# Reshaping a minibinder against D-ribose pyranase

The starting design is a 67-residue minibinder with three helices, and it has no convincingly predicted position on its target, bacterial D-ribose pyranase. All structures and binding outcomes here come from computation, not experiment.

Target: MKRHGILNAELSGAIAALGHGDILIVCDAGFPIPASAKRVDLALVQGIPTIEQVLEAVVSEFIPEKIVFAEEMKANNPPLARTVERIFGADDLATVSHAEMLSEMGGRAKVIVRTGDFNPWGNIALVSGVDAPRWFDRAEVVTPPDYQKRIARMKRS

Starting design: SSPPDRALAMIDELERELAASDSPNAPRLMEILQKLRPSFLGYRAEGMDDDEAFQYMRAVPDLRARI

Here is the predicted structure of the unmutated complex.
């Protein structure tokens, strides 16, 4: 048995396979999942698991560099938007329209993780990053300016 | 009509509305809608259920609100 982290074998394997820039979506129960994406269906019944539960599990084993969700969630579902900000912090959040979550983000995603949550606009795209402090902590390696800012933020948390 | 047929009708109606609109947002919203249509048609070809169709039907009022 694994000592910590994600116990679901399919989800654990899907996260391990993500490269820099790959997209993982955590979605509500009704989100359309294209055949091109790896479907990880965790939904048991209405409300189980929640988006929050799945996001907290994923962030424990995954380093996102950008977190994308619907402008409509931010405007019309503040409790869920606050949960996303609490889990990921404010620095890397971005919004697109709900239509763009369905079309562009859904079509680009490598992995889509379905929750049982009936939570409006409840779809969050996580763009895979790298462990920047470990990647650039080497003698004579020149850290790019955008990663210098990221490393500084990661050391403060 | 079925939820997928209703979703397509809503997309078509919004397209006509945006084409006639003087809103400065209309060109960007049309651009988004032209990505939404092939996404919808792709899922429908895969065998769209009613819950998936309702997600597209929600997206239309969301876009209209930005006009």
């Amino acid at each position: 048995m694994k000592r910590h982290g994600i116990l679901n074998a399919e989800l654990s394997g899907a996260i391990a396979a993500l490269g820099h820039g790959d997209i993982l979506i955590v979605c509500d129960a009704g989100f359309p999942i294209p055949a091109s994406a790896k479907r990880v269906d965790l939904a048991l019944v209405q409300g189980i698991p929640t988006i929050e539960q799945v996001l907290e599990a994923v962030v424990s084993e995954f380093i996102p560099e950008k977190i994308v969700f619907a402008e409509e969630m931010k405007a019309n579902n503040p409790p869920l938007a606050r949960t996303v900000e609490r889990i990921f912090g404010a620095d890397d959040l971005a919004t697109v329209s709900h239509a763009e979550m369905l079309s562009e983000m859904g079509g680009r995603a490598k992995v889509i993780v379905r929750t049982g949550d009936f939570n409006p606009w409840g779809n969050i795209a996580l763009v895979s990053g790298v462990d920047a402090p470990r990647w650039f902590d080497r003698a004579e390696v020149v850290t790019p300016p955008d990663y210098q800012k990221r490393i500084a933020r990661m050391k403060r948390s | 009509s079925s939820p997928p047929d209703r979703a397509l009708a809503m997309i078509d109606e919004l397209e006509r509305e945006l084409a006639a609109s003087d809103s400065p947002n209309a060109p960007r919203l049309m651009e988004i809608l032209q990505k939404l249509r092939p996404s919808f048609l792709g899922y429908r070809a895969e065998g769209m259920d009613d819950d998936e169709a309702f997600q597209y039907m929600r997206a239309v009022p969301d876009l209209r609100a930005r006009i």

Each step makes one or more swaps in the working design, the best so far, and is compared with it. Residues belong to the binder unless identified as the target's.

## Step 1: P61E

P61 lies in helix 3, with no contacts that can yet be trusted. Does P61E raise, lower or preserve predicted binding?

It raises it, and this variant becomes the working design. The binder now settles on the target, although E61 makes no lasting contact itself. Proline lacks a backbone hydrogen-bond donor, so replacing it may steady the helix.

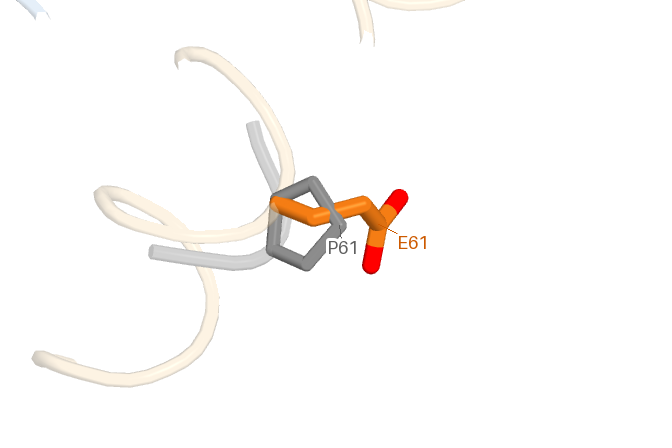
P61E has no target residue near enough to draw; close-ups show old side chains in gray, new ones in orange and target residues in blue. The close-ups each come from a single predicted structure, whose polar contacts are dashed; the description keeps to bonds found in a majority of the models.

## Step 2: A59G

A59, in helix 3, rests against target A99. Does A59G improve the modelled fit?

No, predicted binding worsens sharply, and A59 stays. The variant has no reliable placement. Glycine removes the contacting methyl group and tends to loosen helices, and either effect could be responsible.

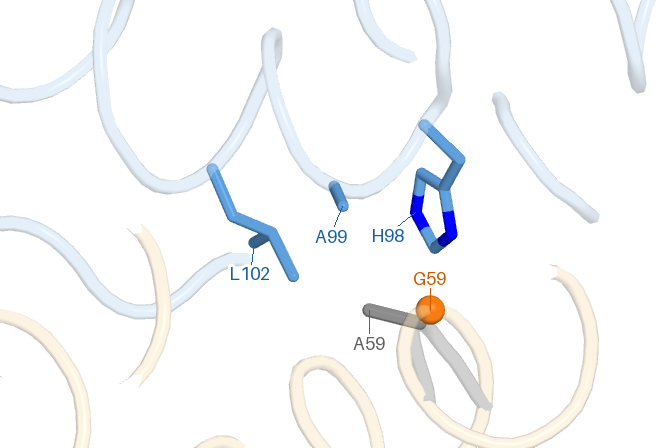
A59G, overlaid on the earlier pose, with target H98, A99 and L102.

## Step 3: I32L+K35P+Q55N

In helix 2, I32 leans on target E100 and K35 forms a salt bridge with target E104. In helix 3, Q55 lies against target G30 and P32. Is I32L+K35P+Q55N a predicted help, a hindrance or neither?

A hindrance, so the swaps are dropped. The binder's position becomes uncertain. K35P is a plausible culprit, removing a charge and putting proline in a helix, but the three effects cannot be separated.

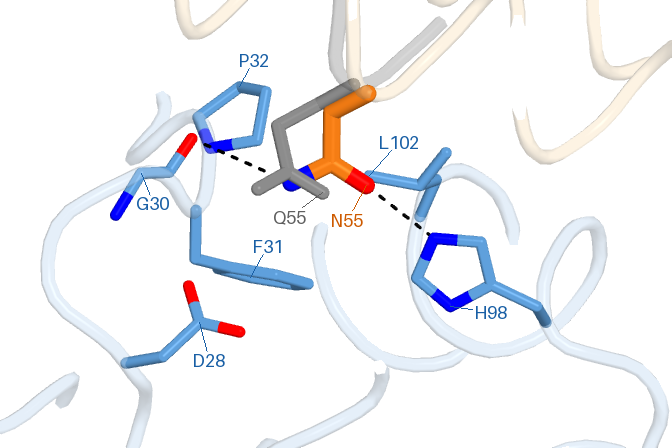
Q55N with target D28, G30, F31, P32, H98 and L102.

## Step 4: R28F

R28, in helix 2, forms a salt bridge with target E100. Does R28F leave predicted affinity intact?

No, it drops steeply, and R28 stays. No dependable pose emerges. Phenylalanine cannot pair with a carboxylate, so the swap probably removes an electrostatic anchor.

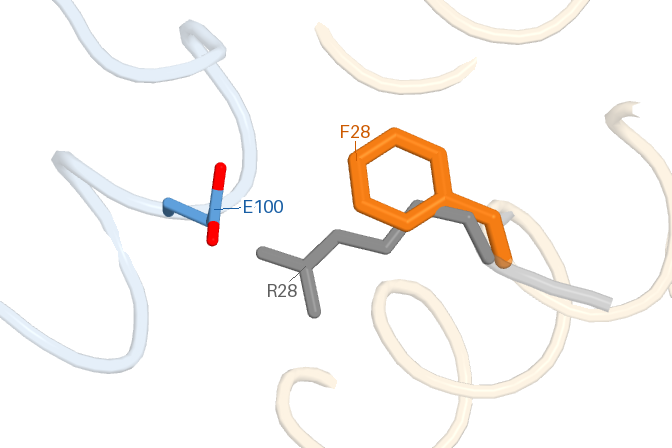
R28F, overlaid on the earlier pose, with target E100.

## Step 5: I11M+P38E+R66K

I11 in helix 1 and P38 in helix 2 make no consistent target contact. R66, in helix 3, lies against target E71 and forms salt bridges with it and target E72. Where does I11M+P38E+R66K land relative to the working design?

Far above it in predicted binding, and all three swaps carry forward. M11 and E38 stay off the target, K66 keeps the salt bridges, and Q55 gains hydrogen bonds to target D28 and H98. Removing another helical proline may help, but no swap can be credited individually.

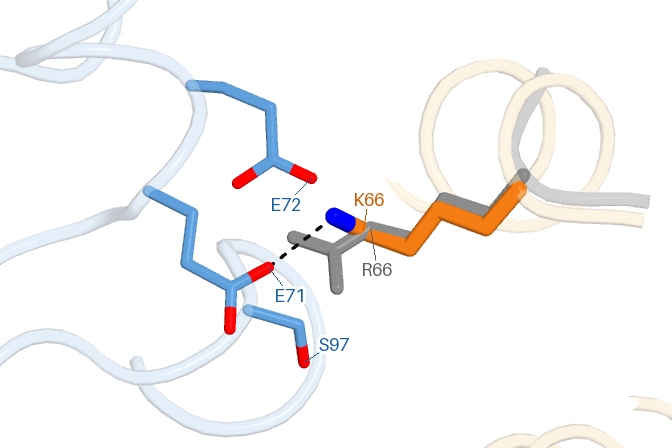
R66K with target E71, E72 and S97.

## Step 6: Q55S

Q55 now hydrogen-bonds to target D28 and H98 while lying against target G30 and P32. Does Q55S reduce predicted affinity?

Yes, it seems to, and Q55 stays. Serine touches target P32 and hydrogen-bonds to the backbone of target G30, but is probably too short to reach glutamine's polar partners.

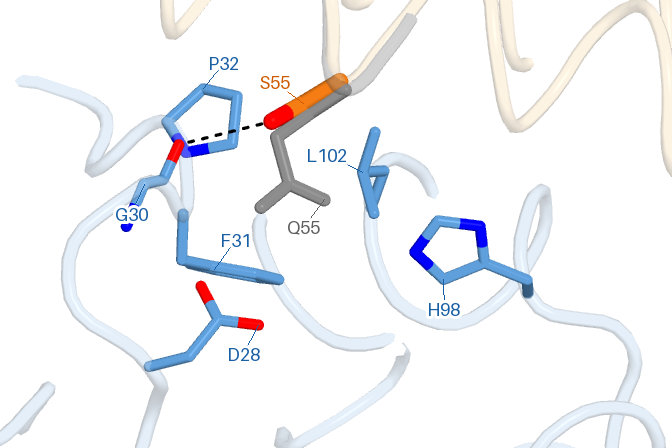
Q55S with target D28, G30, P32 and H98.

## Step 7: A59F

A59 sits against target A99. Does A59F raise, lower or preserve predicted binding?

It lowers it greatly, leaving no trustworthy pose, and is discarded. The ring probably crowds a close approach between helices. With glycine also faring badly, alanine appears well sized for this spot.

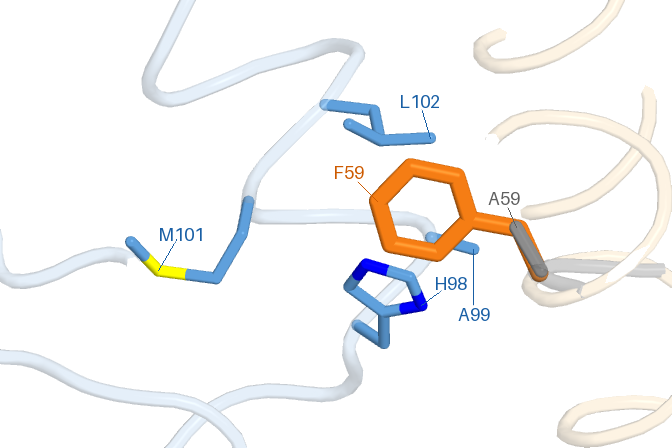
A59F, overlaid on the earlier pose, with target H98, A99, M101 and L102.

## Step 8: E52K

E52, in helix 3, rests on target P32. Does E52K improve the modelled fit?

No, predicted binding is much worse, and E52 stays. Lysine still touches target P32, and Y43 gains hydrogen bonds to the backbone of target P32 and I33. However, E46 loses its hold on target P34 and A35. Reversing the charge may shift how helix 2 meets this loop.

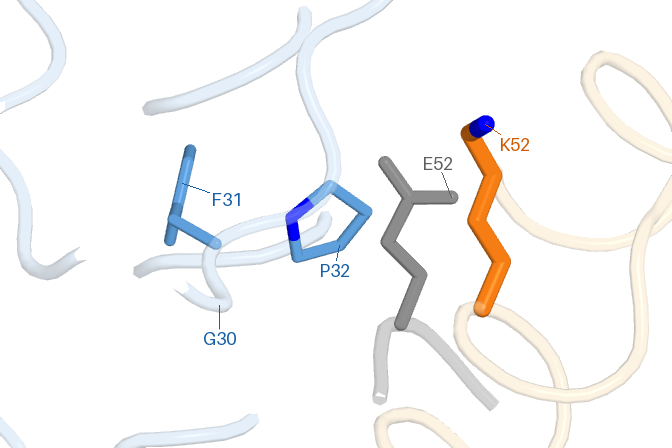
E52K with target G30, F31 and P32.

## Step 9: E52M

The same glutamate beside target P32 now gives way to an uncharged side chain. Is E52M a predicted help, a hindrance or neither?

A major hindrance, so it is dropped. Methionine keeps the contact with target P32, yet E46 again lets go of target P34 and A35. Losing the carboxylate may be what hurts in both variants, although E52's own contacts do not explain why.

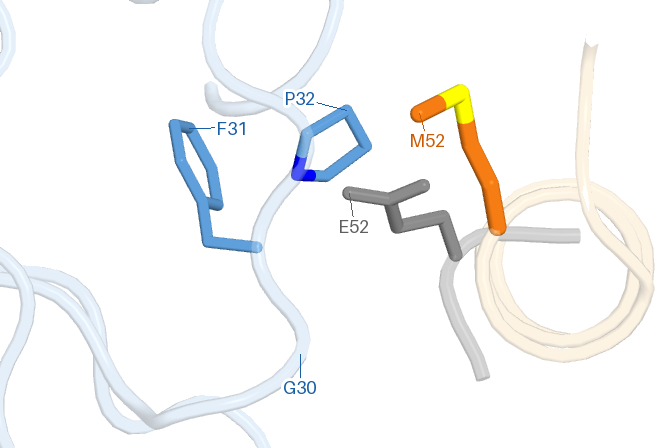
E52M with target G30, F31 and P32.

## Step 10: L63K

L63, in helix 3, joins A59 against target A99. Does L63K leave predicted affinity intact?

No, it falls a long way, and L63 stays. The variant cannot be placed with confidence. Lysine probably brings a charge into a nonpolar contact where it is costly to bury.

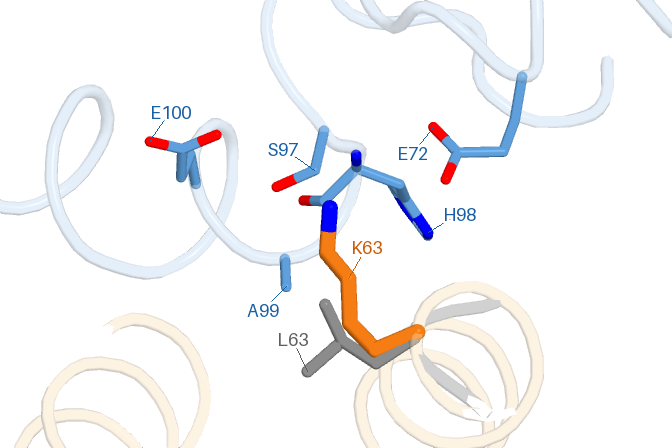
L63K, overlaid on the earlier pose, with target E72, H98, A99 and E100.

## Step 11: R28K+D51R+R58K

R28 pairs with target E100. In helix 3, D51 grazes target G30, and R58 lies against target H98 and W121. Where does R28K+D51R+R58K land relative to the working design?

Below it in predicted binding, so none is kept. No new residue holds a stable target contact. Q55 also loses its hydrogen bonds, and E46 slips off target P34. Lysine may lack arginine's reach and flat, stackable tip, but the blame cannot be assigned to one swap.

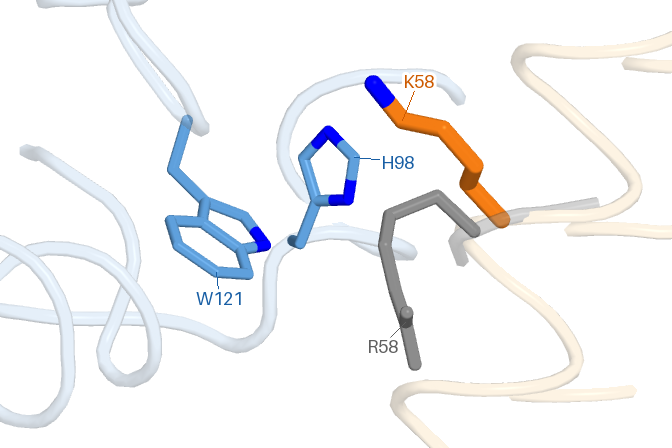
R58K with target H98 and W121.

## Step 12: Q55E

Q55's amide hydrogen-bonds to target D28 and H98. Does Q55E reduce predicted affinity?

Yes, it appears to, and Q55 stays. Glutamate still lies against target G30 and P32, but the hydrogen bonds vanish and R58 leaves target H98. Length alone seems insufficient: a carboxylate cannot donate a hydrogen bond to target D28 and may repel it.

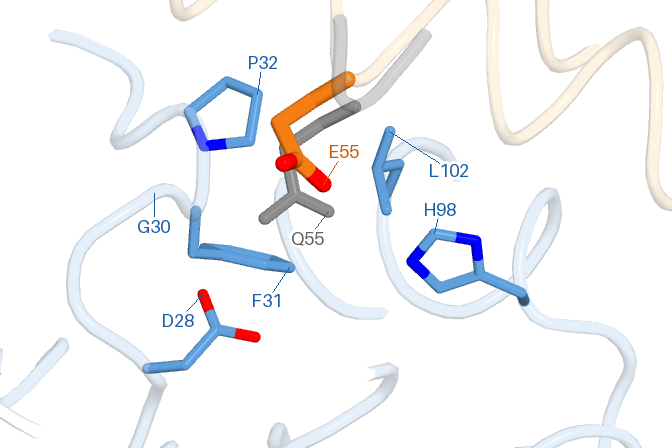
Q55E with target D28, G30, P32 and H98.

## Step 13: Y43I

Y43, in helix 2, covers target P32, I33 and P34. Does Y43I raise, lower or preserve predicted binding?

It raises it greatly, and I43 joins the working design. Isoleucine keeps contact with target P32 and P34 but not I33. A compact nonpolar side chain may nestle better against these prolines, though the contacts alone do not explain so large a gain.

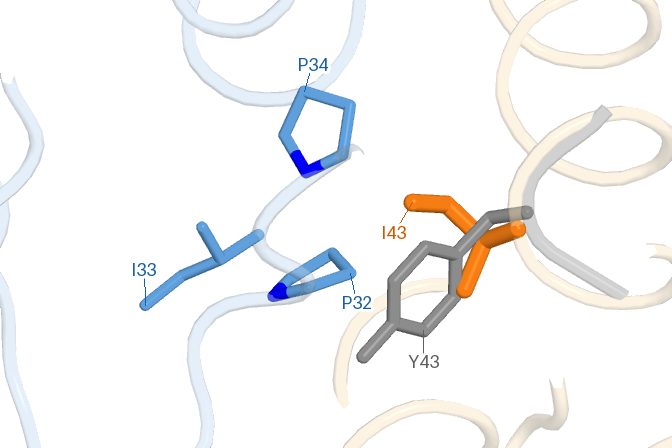
Y43I with target P32, I33 and P34.

## Step 14: S39Y

S39, in helix 2, hydrogen-bonds to the backbone of target L102 and touches target S103. Does S39Y improve the modelled fit?

No, predicted binding worsens, and S39 stays. Tyrosine spreads over target S103, E104 and G107 but loses the hydrogen bond. L36 comes away from target L102 and E46 from target P34, suggesting that the ring pushes helix 2 outward.

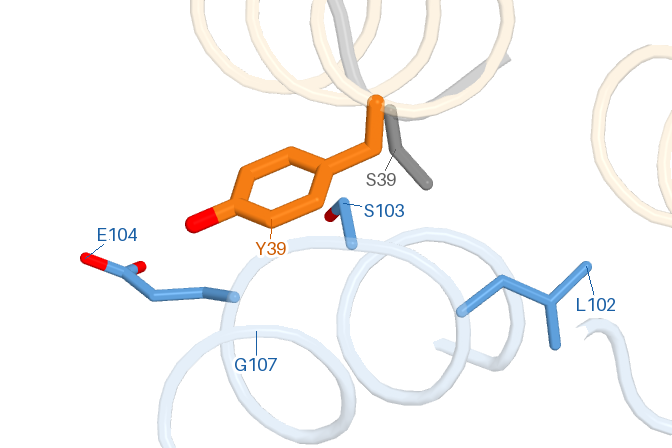
S39Y with target L102, S103, E104 and G107.

## Step 15: R28M

R28 still forms its salt bridge with target E100. Is R28M a predicted help, a hindrance or neither?

A severe hindrance, and it is discarded. Methionine is long and flexible but finds no lasting partner. Phenylalanine and, within a combination, lysine also fail to keep the bridge, which suggests that both arginine's charge and its reach matter.

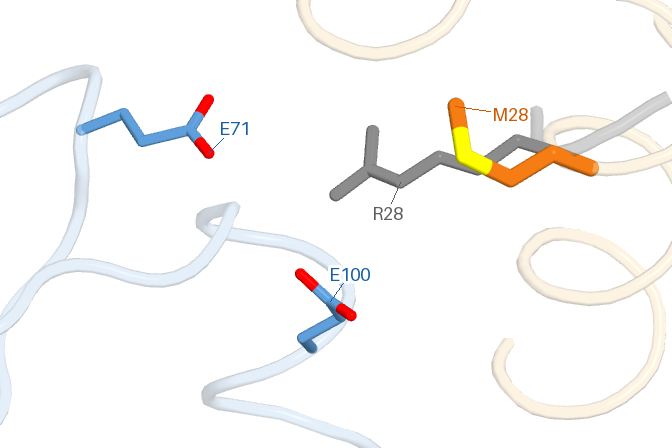
R28M with target E71 and E100.

## Step 16: D62E

D62, in helix 3, hydrogen-bonds to target H98 and W121 and sits against the like-charged target E72. Does D62E leave predicted affinity intact?

Yes, it is about the same, so the working design keeps D62. Glutamate preserves the hydrogen bonds and remains near target E72. It also rests on target H98, which R58 leaves, while Q55 picks up target L102. These small rearrangements may cancel out.

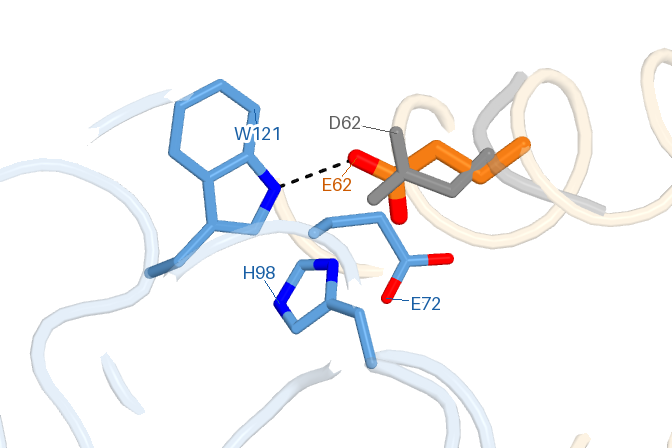
D62E with target E72, H98 and W121.

## Step 17: E52F+Q55N+K66I

E52 touches target P32, and K66 pairs with target E71 and E72. Q55 now hydrogen-bonds to target D28 and lies along target G30, F31 and P32. Where does E52F+Q55N+K66I land relative to the working design?

Below it in predicted binding, and the swaps are dropped. F52 only brushes target P32, and I66 loses the salt bridges. N55 keeps target P32 but, like serine, bonds to the backbone of target G30 instead of D28. M48 gains contact with target P32, while R58 and D62 lose target H98. The lost polar contacts probably matter, but no swap is isolated.

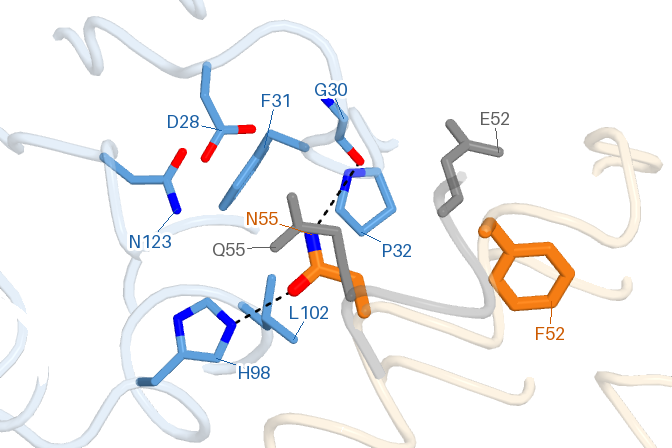
Q55N and E52F with target D28, G30, F31 and P32.

## Step 18: E46L

E46, in helix 2, rests on target P34 and A35 and hydrogen-bonds to the latter's backbone. Does E46L reduce predicted affinity?

Yes, it seems to, and E46 stays. Leucine only touches target A35. An exposed loop backbone probably prefers a hydrogen-bonding partner to a purely nonpolar neighbor.

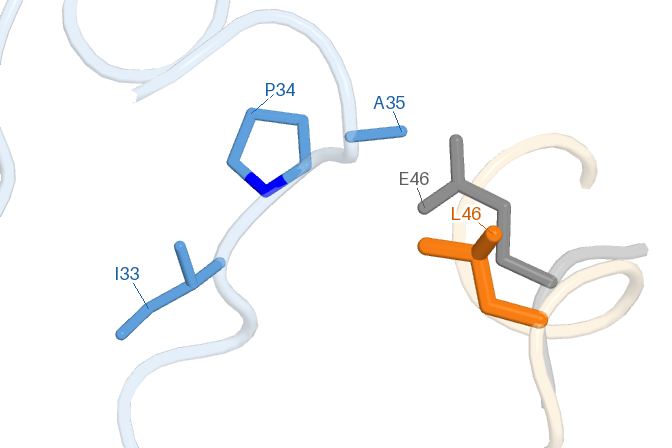
E46L with target I33, P34 and A35.

## Step 19: S39G

S39 touches target S103 and bonds to the backbone of target L102. Does S39G raise, lower or preserve predicted binding?

It lowers it, and S39 stays. Glycine makes no persistent contact, and E46 leaves target P34. Both tyrosine and glycine lose the backbone hydrogen bond, so a small, well-placed hydroxyl is probably what counts.

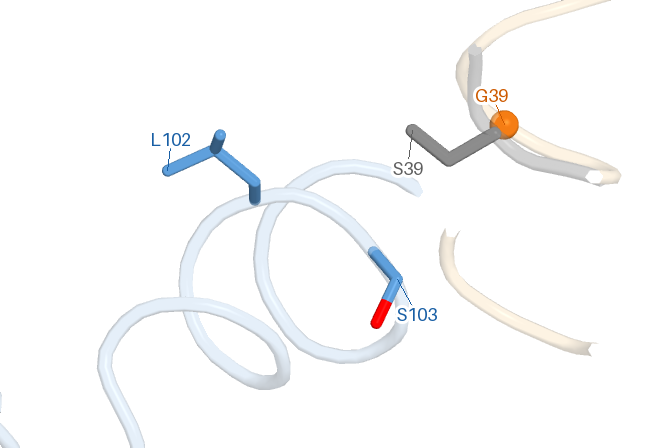
S39G with target L102 and S103.

## The resulting design

The best design overall carries I11M+P38E+Y43I+P61E+R66K. It has a confidently modelled interface and is predicted to bind far better than the starting design.

Final design: SSPPDRALAMMDELERELAASDSPNAPRLMEILQKLRESFLGIRAEGMDDDEAFQYMRAVEDLRAKI

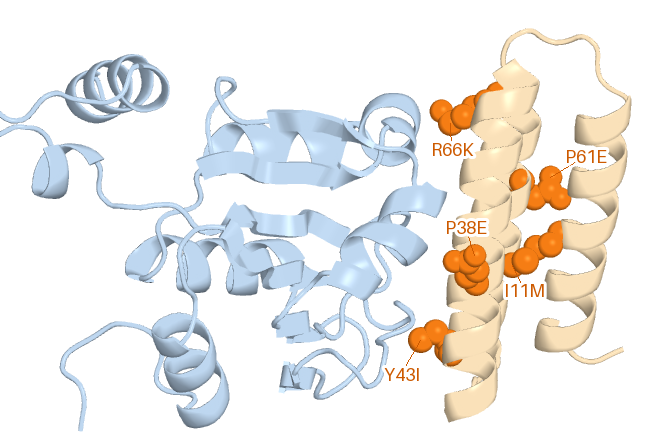
The final complex, with the target in pale blue, the binder in pale orange and side chains that differ from the start as orange spheres.

## What this target wants from a binder

Helices 2 and 3 carry the modelled interface. Against target A99, the predictions favor alanine at binder position 59 and leucine at 63, with L36 and Y56 covering target L102 nearby. Against target P32 and P34, they favor compact isoleucine over tyrosine at 43.

They also favor well-matched polar side chains: serine at 39 and glutamate at 46 for the target's backbone, glutamine at 55 for target D28, and either aspartate or glutamate at 62 for target H98 and W121. Glutamate is preferred at 52, for less clear reasons. Arginine at 28 suits target E100. K35 and K66 meet other target glutamates and R58 lies against target H98 and W121, though these three are changed only in combinations.

The predictions argue against bulk or glycine at 39 and 59, lysine at 63, a shorter or acidic residue at 55, and removing the charge at 28, 46 or 52. They also favor replacing the helical proline at 61, even though its replacement stays off the target.